Antibody design against a bacterial helix-hairpin-helix domain

A small, highly charged protein surface poses a chemical problem: its polar groups are well served by water, so a binder must replace the hydrogen bonds it displaces while finding what little nonpolar area is available. The target here was such a protein, a helix-hairpin-helix DNA-binding motif class 1 domain-containing protein from Streptococcaceae. All structures and binding effects were computed, not measured, and may be mistaken.

Target sequence: MRLTSTTGKLNINKASLSELQEISGIGAKRAQDIIDTRDSRGGFKKLEDLKEVSGIGEKTLERLKEAIRLD

Starting antibody Fv: VH: EVQLVESGGGLVQPGGSLRLSCAASGFTFSDSYMHWVRQAPGKGLEWVAYINPKTGRTYYADSVKGRFTISADTSKNTAYLQMNSLRAEDTAVYYCARSLSGSIERASSFDYWGQGTLVTVSS VL: DIQMTQSPSSLSASVGDRVTITCRASQSNPYLLAWYQQKPGKAPKLLIYSGSSLESGVPSRFSGSRSGTDFTLTISSLQPEDFATYYCQQRYGYTFTFGQGTKVEIK

Modelled complex:
Amino acid sequence: MRLTSTTGKLNINKASLSELQEISGIGAKRAQDIIDTRDSRGGFKKLEDLKEVSGIGEKTLERLKEAIRLD
Amino acid sequence: EVQLVESGGGLVQPGGSLRLSCAASGFTFSDSYMHWVRQAPGKGLEWVAYINPKTGRTYYADSVKGRFTISADTSKNTAYLQMNSLRAEDTAVYYCARSLSGSIERASSFDYWGQGTLVTVSS
Amino acid sequence: DIQMTQSPSSLSASVGDRVTITCRASQSNPYLLAWYQQKPGKAPKLLIYSGSSLESGVPSRFSGSRSGTDFTLTISSLQPEDFATYYCQQRYGYTFTFGQGTKVEIK
């Protein structure tokens, strides 16, 4: 899976719905909420901004940091 | 063909209220963000507000917070701007404009605009 | 709100000239800059989005480029129909800001 590679963290600002769902613990609803928040705000500026998404708190964010990046 | 048609402009006294409408056609309304952008006579463009019709979330420029309310009715493909406590500096042509969901790049620019409706606030 | 510096405020040029207009973005997410053309009495028209992407139906003589936080709109060979005012616009989070505009007049 591309999301678990040490050479290819998923760019959260460009990820598709299906790519987001490949992240452990991210289902279809959460993935759609991430995309909706991303597009409505003009992209995430720092990974902590993901806490604006319902259901993403500090614990979930720390796990996500292992699979995602920002450009 | 994408079309945005504003209506509801007119002359109103300071402190008054006015409601603008933006009727949209030719695209899937819920796949867009609807914006109001205004232009005072002889001046530049000023972004006012936007709504995500899918979620109902709204955002406002500081100059209008607390006085203006943007809303949308997806069954009518129409966005609205309720303007309360109007001031002389609110005098402008009000454009509705759309941006597209689906990518940050398309969500961040206004690809279609209406022709505008004039609001004059004068005693 | 984020401030944008657009220059010049106006310019005069002849048909066929290469024209450049500059917009300086003031913050960390400048790649979302757009350019608009507005003719008197008309609504603005999108020319360039995301710094350099040409909107469908816009003539190829229009181009956008970026150097750091400086964005440039270039008209490679000015045409009579290009007499207009041009605005840059950037986005910061949930808010949008326009430059002051550049009026392009034909000599």

Binder residues carry the prefix H: (heavy chain) or L: (light chain), and target residues carry none. Numbering is sequential along each chain. Each round was compared with the template, the best design up to that point. The first template was the starting Fv, which could not be placed reliably on the target.

Round 1 combined G to D at position H:102 with Y to F at position L:94. The variant was predicted to perform worse than the template. Neither design had a dependable binding mode, so contacts offered no explanation.

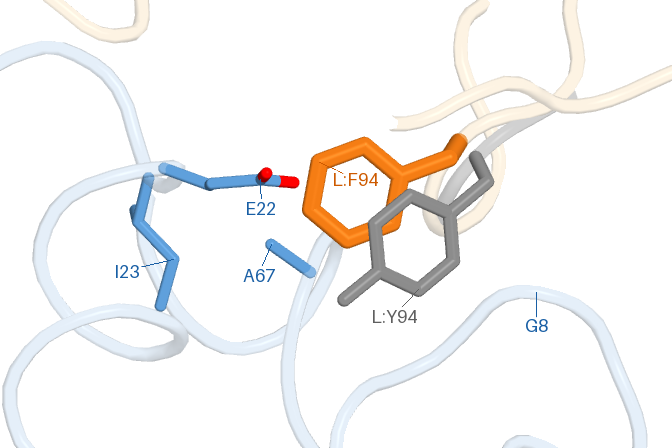
Y to F at position L:94 near target E22 and I23, with the earlier binder overlaid on the new pose; old side chains are gray, new ones orange and target residues blue. Each close-up shows one of several predicted models, with close polar atoms joined by dashes; only those that persist from model to model count as bonds in the text.

Round 2 changed L to N at position L:32, in CDR-L1. This appeared highly favorable to predicted binding, and the variant became the template. A defined pose emerged, with H:Y33 hydrogen-bonded to D36 and D39 on a target helix. L:N32 itself only grazed the loop residue G42, so the benefit of the polar amide was probably indirect.

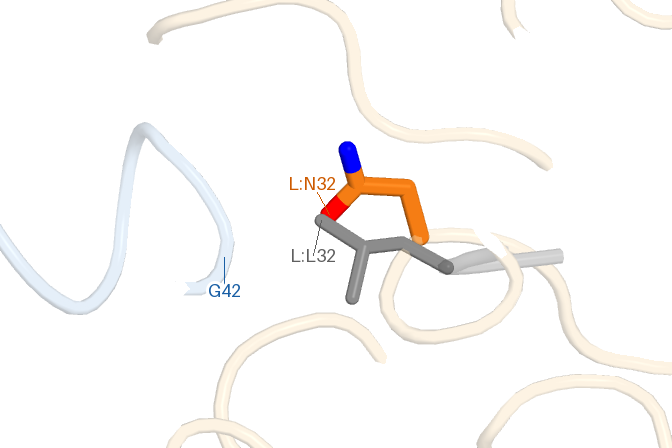
L to N at position L:32 beside G42, with the earlier binder overlaid on the new pose.

Round 3 paired Y to M at position H:33 with N to S at position L:32. The computed outlook was negative. The CDR-H1 tyrosine had both hydrogen-bonded to and lain against D36 and D39, whereas methionine, lacking a donor, merely brushed Q32 and D36. L:S32 made no lasting contact, and L:Y94 traded its hydrogen bond to S40 for one to the D36 backbone. Either change could have contributed.

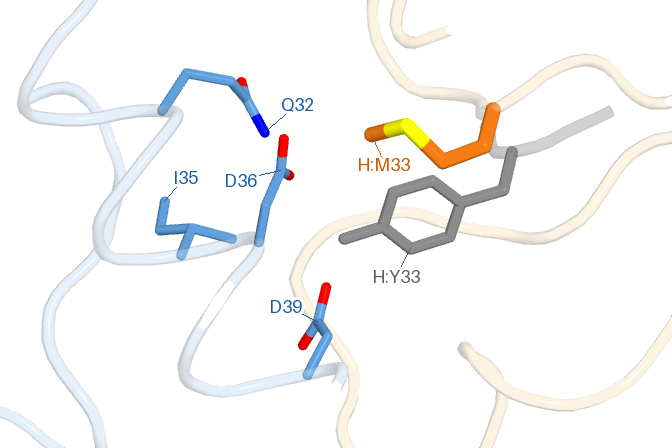
Y to M at position H:33, with Q32, D36 and D39.

Round 4 introduced K to T at position H:54 and A to H at position H:107. Predicted affinity weakened sharply. The lysine had rested against Q32 and the alanine against D39, but the variant had no reliable pose. Histidine may have crowded D39, although its effect was not isolated.

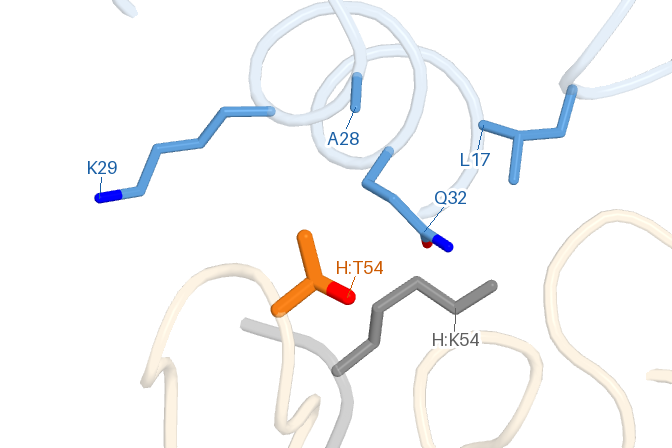
K to T at position H:54, with K29 and Q32.

Round 5 changed L to A at position H:100, in CDR-H3. This greatly reduced modelled binding, and the pose again became uncertain. Since the leucine had only skimmed D39, its main role may have been to support the loop.

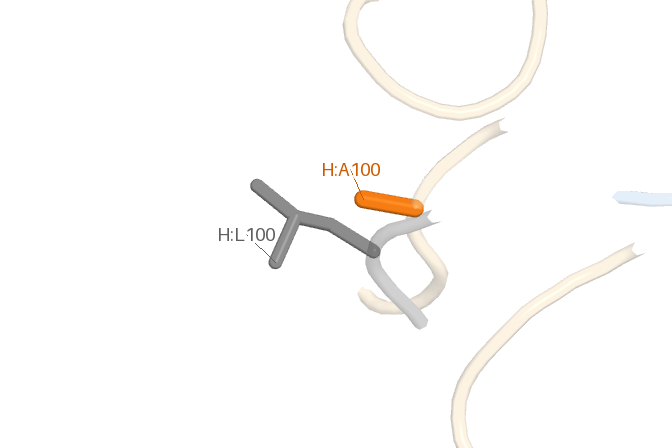
L to A at position H:100, with no target residue near enough to draw.

Round 6 made N to T at position H:52 and K to S at position H:54, both in CDR-H2. The target was predicted to be engaged far better, and this variant became the template. Threonine kept the asparagine's hydrogen bond to D36 and also nestled against Q32 and D36, as suits a hydroxyl paired with a methyl group. Serine touched Q32 more lightly than lysine had, while H:T55 settled against K29 and H:R57 against D33. The loop apparently fitted the helix more closely, but the credit could not be divided between the changes.

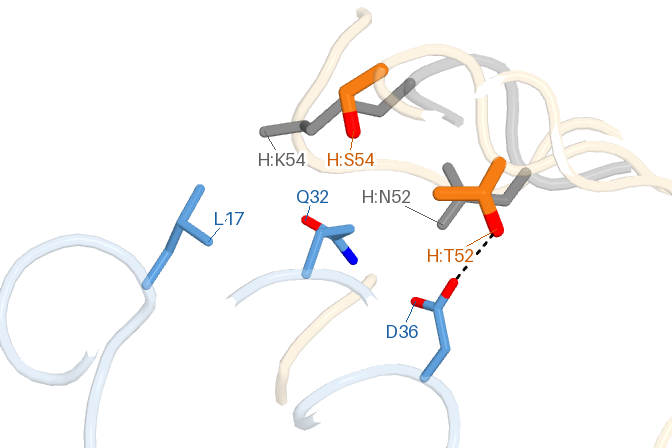
N to T at position H:52 and K to S at position H:54, with Q32 and D36.

Round 7 combined L to I at position H:100 with G to L at position H:102. The variant performed far worse in prediction. The glycine backbone had hydrogen-bonded to R38 and D39; leucine lost those bonds and only grazed L17 and R38. Isoleucine lost the faint D39 contact. H:S54 gained a hydrogen bond to Q32, but H:S101 lost its own. A side chain at H:102 plausibly obstructed the backbone's approach, though the change at H:100 may also have mattered.

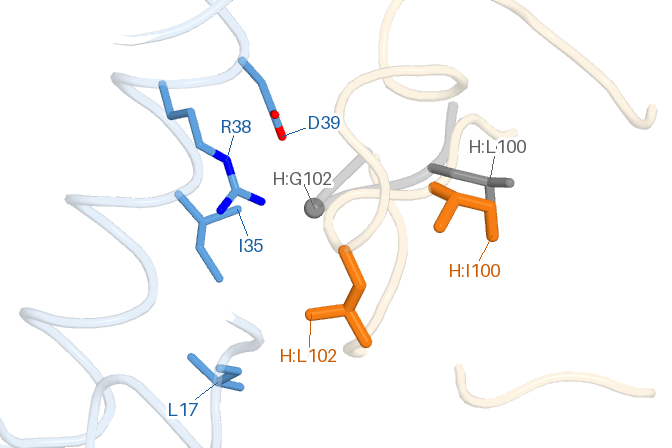
L to I at position H:100 and G to L at position H:102, with L17, R38 and D39.

Round 8 changed S to Y at position H:101. This seemed unfavorable to modelled binding. Serine had hydrogen-bonded to Q32; tyrosine bonded to that residue's backbone and lay against I35, and H:R57 gained a salt bridge with D36. However, H:Y33 lost its hold on D36 and H:T52 left Q32, suggesting that the ring disturbed more useful contacts than it added.

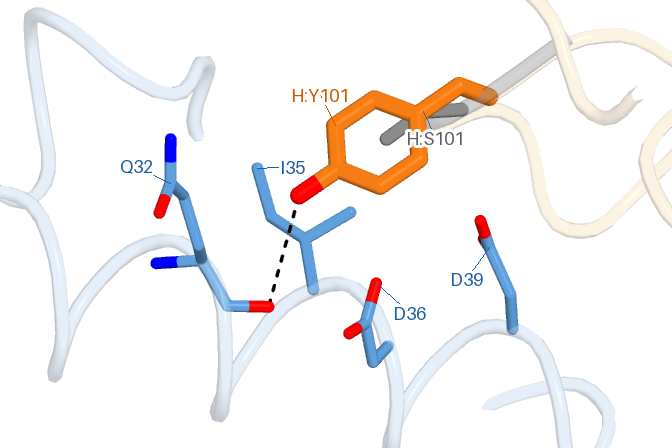
S to Y at position H:101, with Q32, I35 and D36.

Round 9 changed R to N at position L:91, in CDR-L3. The predicted outlook was strongly negative. Arginine had pressed against S40, whereas the shorter asparagine made only glancing contacts from D39 to G42. The pose shifted: H:Y50 reached S40 and H:T55 bonded to D36, but H:T52 lost its D36 hydrogen bond and Q32 contact. The long side chain probably helped keep the binder in register.

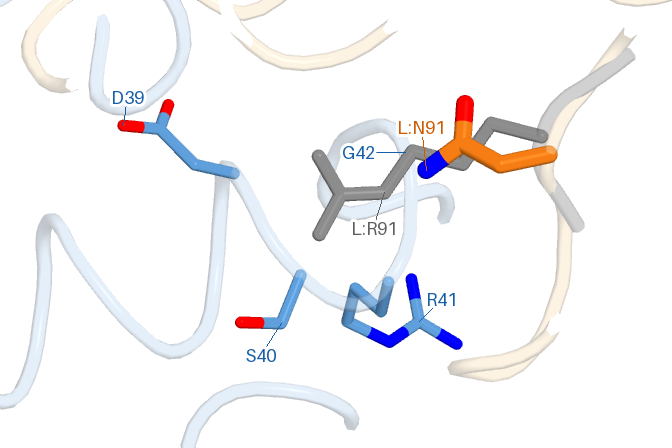
R to N at position L:91, with D39 to G42 and the earlier binder overlaid on the new pose.

Round 10 changed Y to D at position L:92. Computed affinity fell substantially. Neither residue held a contact with the target, yet H:T52 no longer lay against D36, nor H:T55 against K29. Lost loop support or added negative charge near an acidic face might have been responsible, but the contacts did not settle the cause.

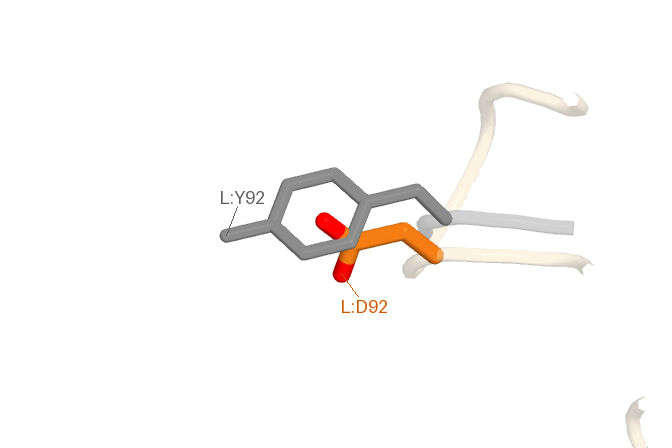
Y to D at position L:92, with no target residue near enough to draw.

Round 11 changed I to Y at position H:104. This left predicted binding essentially as it was, and the template was kept. Both side chains covered R38, G42 and G43. Tyrosine added contact with D39, including a backbone hydrogen bond, without evident benefit. This glycine-rich patch seemed to accept either bulky residue.

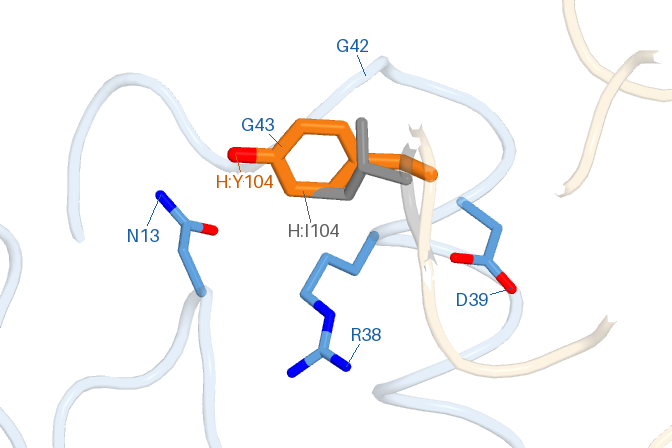
I to Y at position H:104, with R38, D39, G42 and G43.

Round 12 changed Y to P at position H:33. The target was engaged far less well in the model. Proline retained none of the tyrosine's contacts with D36 and D39, and H:T52 no longer rested against D36. A short ring without a donor was evidently ill suited to these carboxylates.

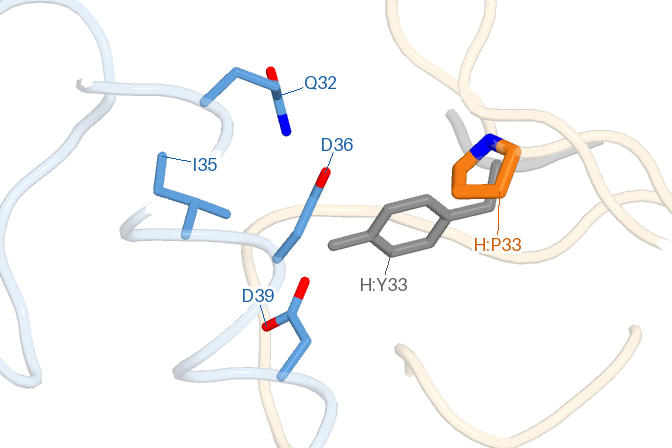
Y to P at position H:33, with D36 and D39.

Round 13 changed S to N at position H:54. The variant was predicted to perform on par with the template and was not adopted. Asparagine turned a light touch on Q32 into close contact and a hydrogen bond, which perhaps only replaced a bond to water.

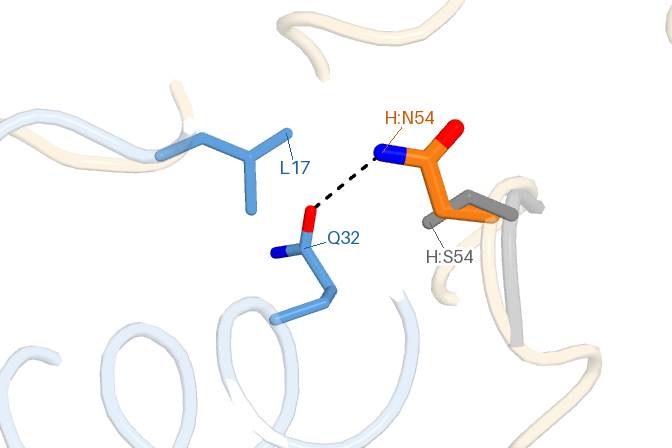
S to N at position H:54, with L17 and Q32.

Round 14 paired R to N at position H:57 with R to T at position L:91. The combination appeared very unfavorable to predicted binding. H:R57 had formed a salt bridge with D33, despite the nearby positive charge of K29; asparagine offered only a hydrogen bond. L:T91 lost touch with S40, as did the hydrogen bond from L:Y94. Round 9 suggested that losing L:R91 could suffice, leaving the salt bridge's value uncertain.

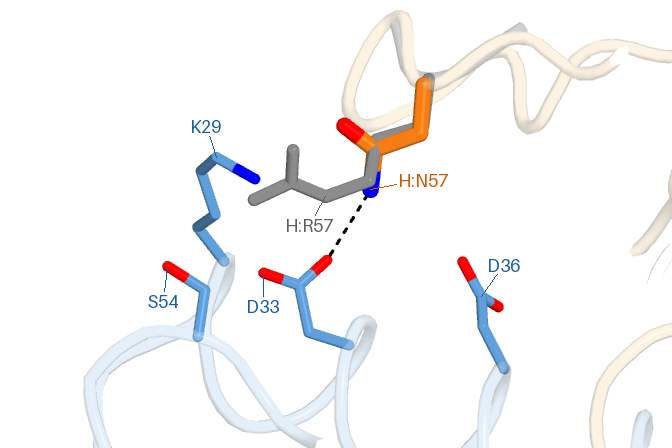
R to N at position H:57, with K29, D33 and D36.

Round 15 combined S to A at position H:54 with N to H at position L:29. The computed outlook was neutral, and the template stood. Alanine sat more snugly against Q32 than serine had, while histidine exchanged faint contacts with R41 and G42 for an equally faint one with K45. Both positions appeared peripheral.

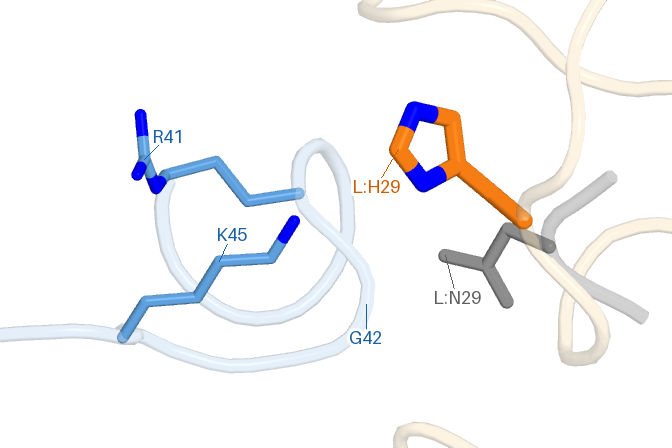
N to H at position L:29, with R41, G42 and K45.

Round 16 changed Y to W at position H:33. Predicted affinity dropped steeply, and no trustworthy pose remained. Tryptophan is aromatic and can donate a hydrogen bond, but its larger ring probably could not reproduce the tyrosine's fit against D36 and D39.

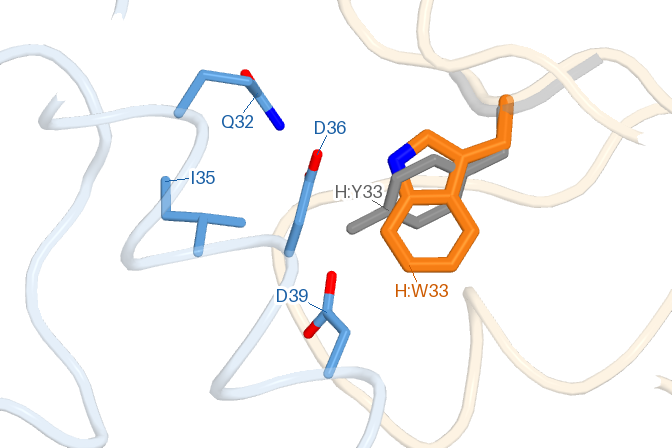
Y to W at position H:33, with D36 and D39 and the variant overlaid on the earlier pose.

The best design overall came from round 6 and carried L:N32, H:T52 and H:S54. It was predicted to bind far better than the starting Fv, with a confidently modelled interface.

Final Fv: VH: EVQLVESGGGLVQPGGSLRLSCAASGFTFSDSYMHWVRQAPGKGLEWVAYITPSTGRTYYADSVKGRFTISADTSKNTAYLQMNSLRAEDTAVYYCARSLSGSIERASSFDYWGQGTLVTVSS VL: DIQMTQSPSSLSASVGDRVTITCRASQSNPYNLAWYQQKPGKAPKLLIYSGSSLESGVPSRFSGSRSGTDFTLTISSLQPEDFATYYCQQRYGYTFTFGQGTKVEIK

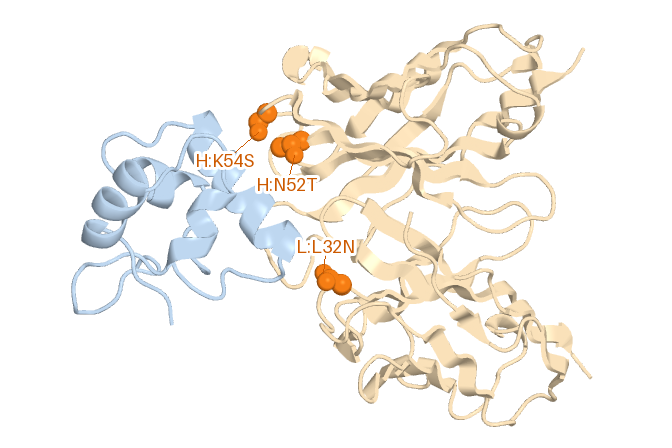
The final complex, with the target pale blue, the binder pale orange and side chains differing from the start as orange spheres.

Overall, the predictions favored well-fitted hydrogen-bond donors along the helix from K29 to R41, centered on D36 and D39. The preferred arrangement had tyrosine at H:33 serving both aspartates, compact hydroxyl side chains at H:52 and H:101 beside D36 and Q32, and glycine at H:102 bonding to R38 and D39 through its backbone. Arginine at H:57 paired with D33, alanine at H:107 lay against D39, and L:R91 and L:Y94 held S40. Asparagine at L:32, leucine at H:100 and tyrosine at L:92 were favored despite little direct contact. H:104 accepted isoleucine or tyrosine, and H:54 accepted serine, asparagine or alanine. The predictions argued against replacing H:Y33, shortening L:R91 or adding bulk at H:101 and, less certainly, at H:102 and H:107. Extra contacts were not worth seeking when they displaced the central hydrogen bonds.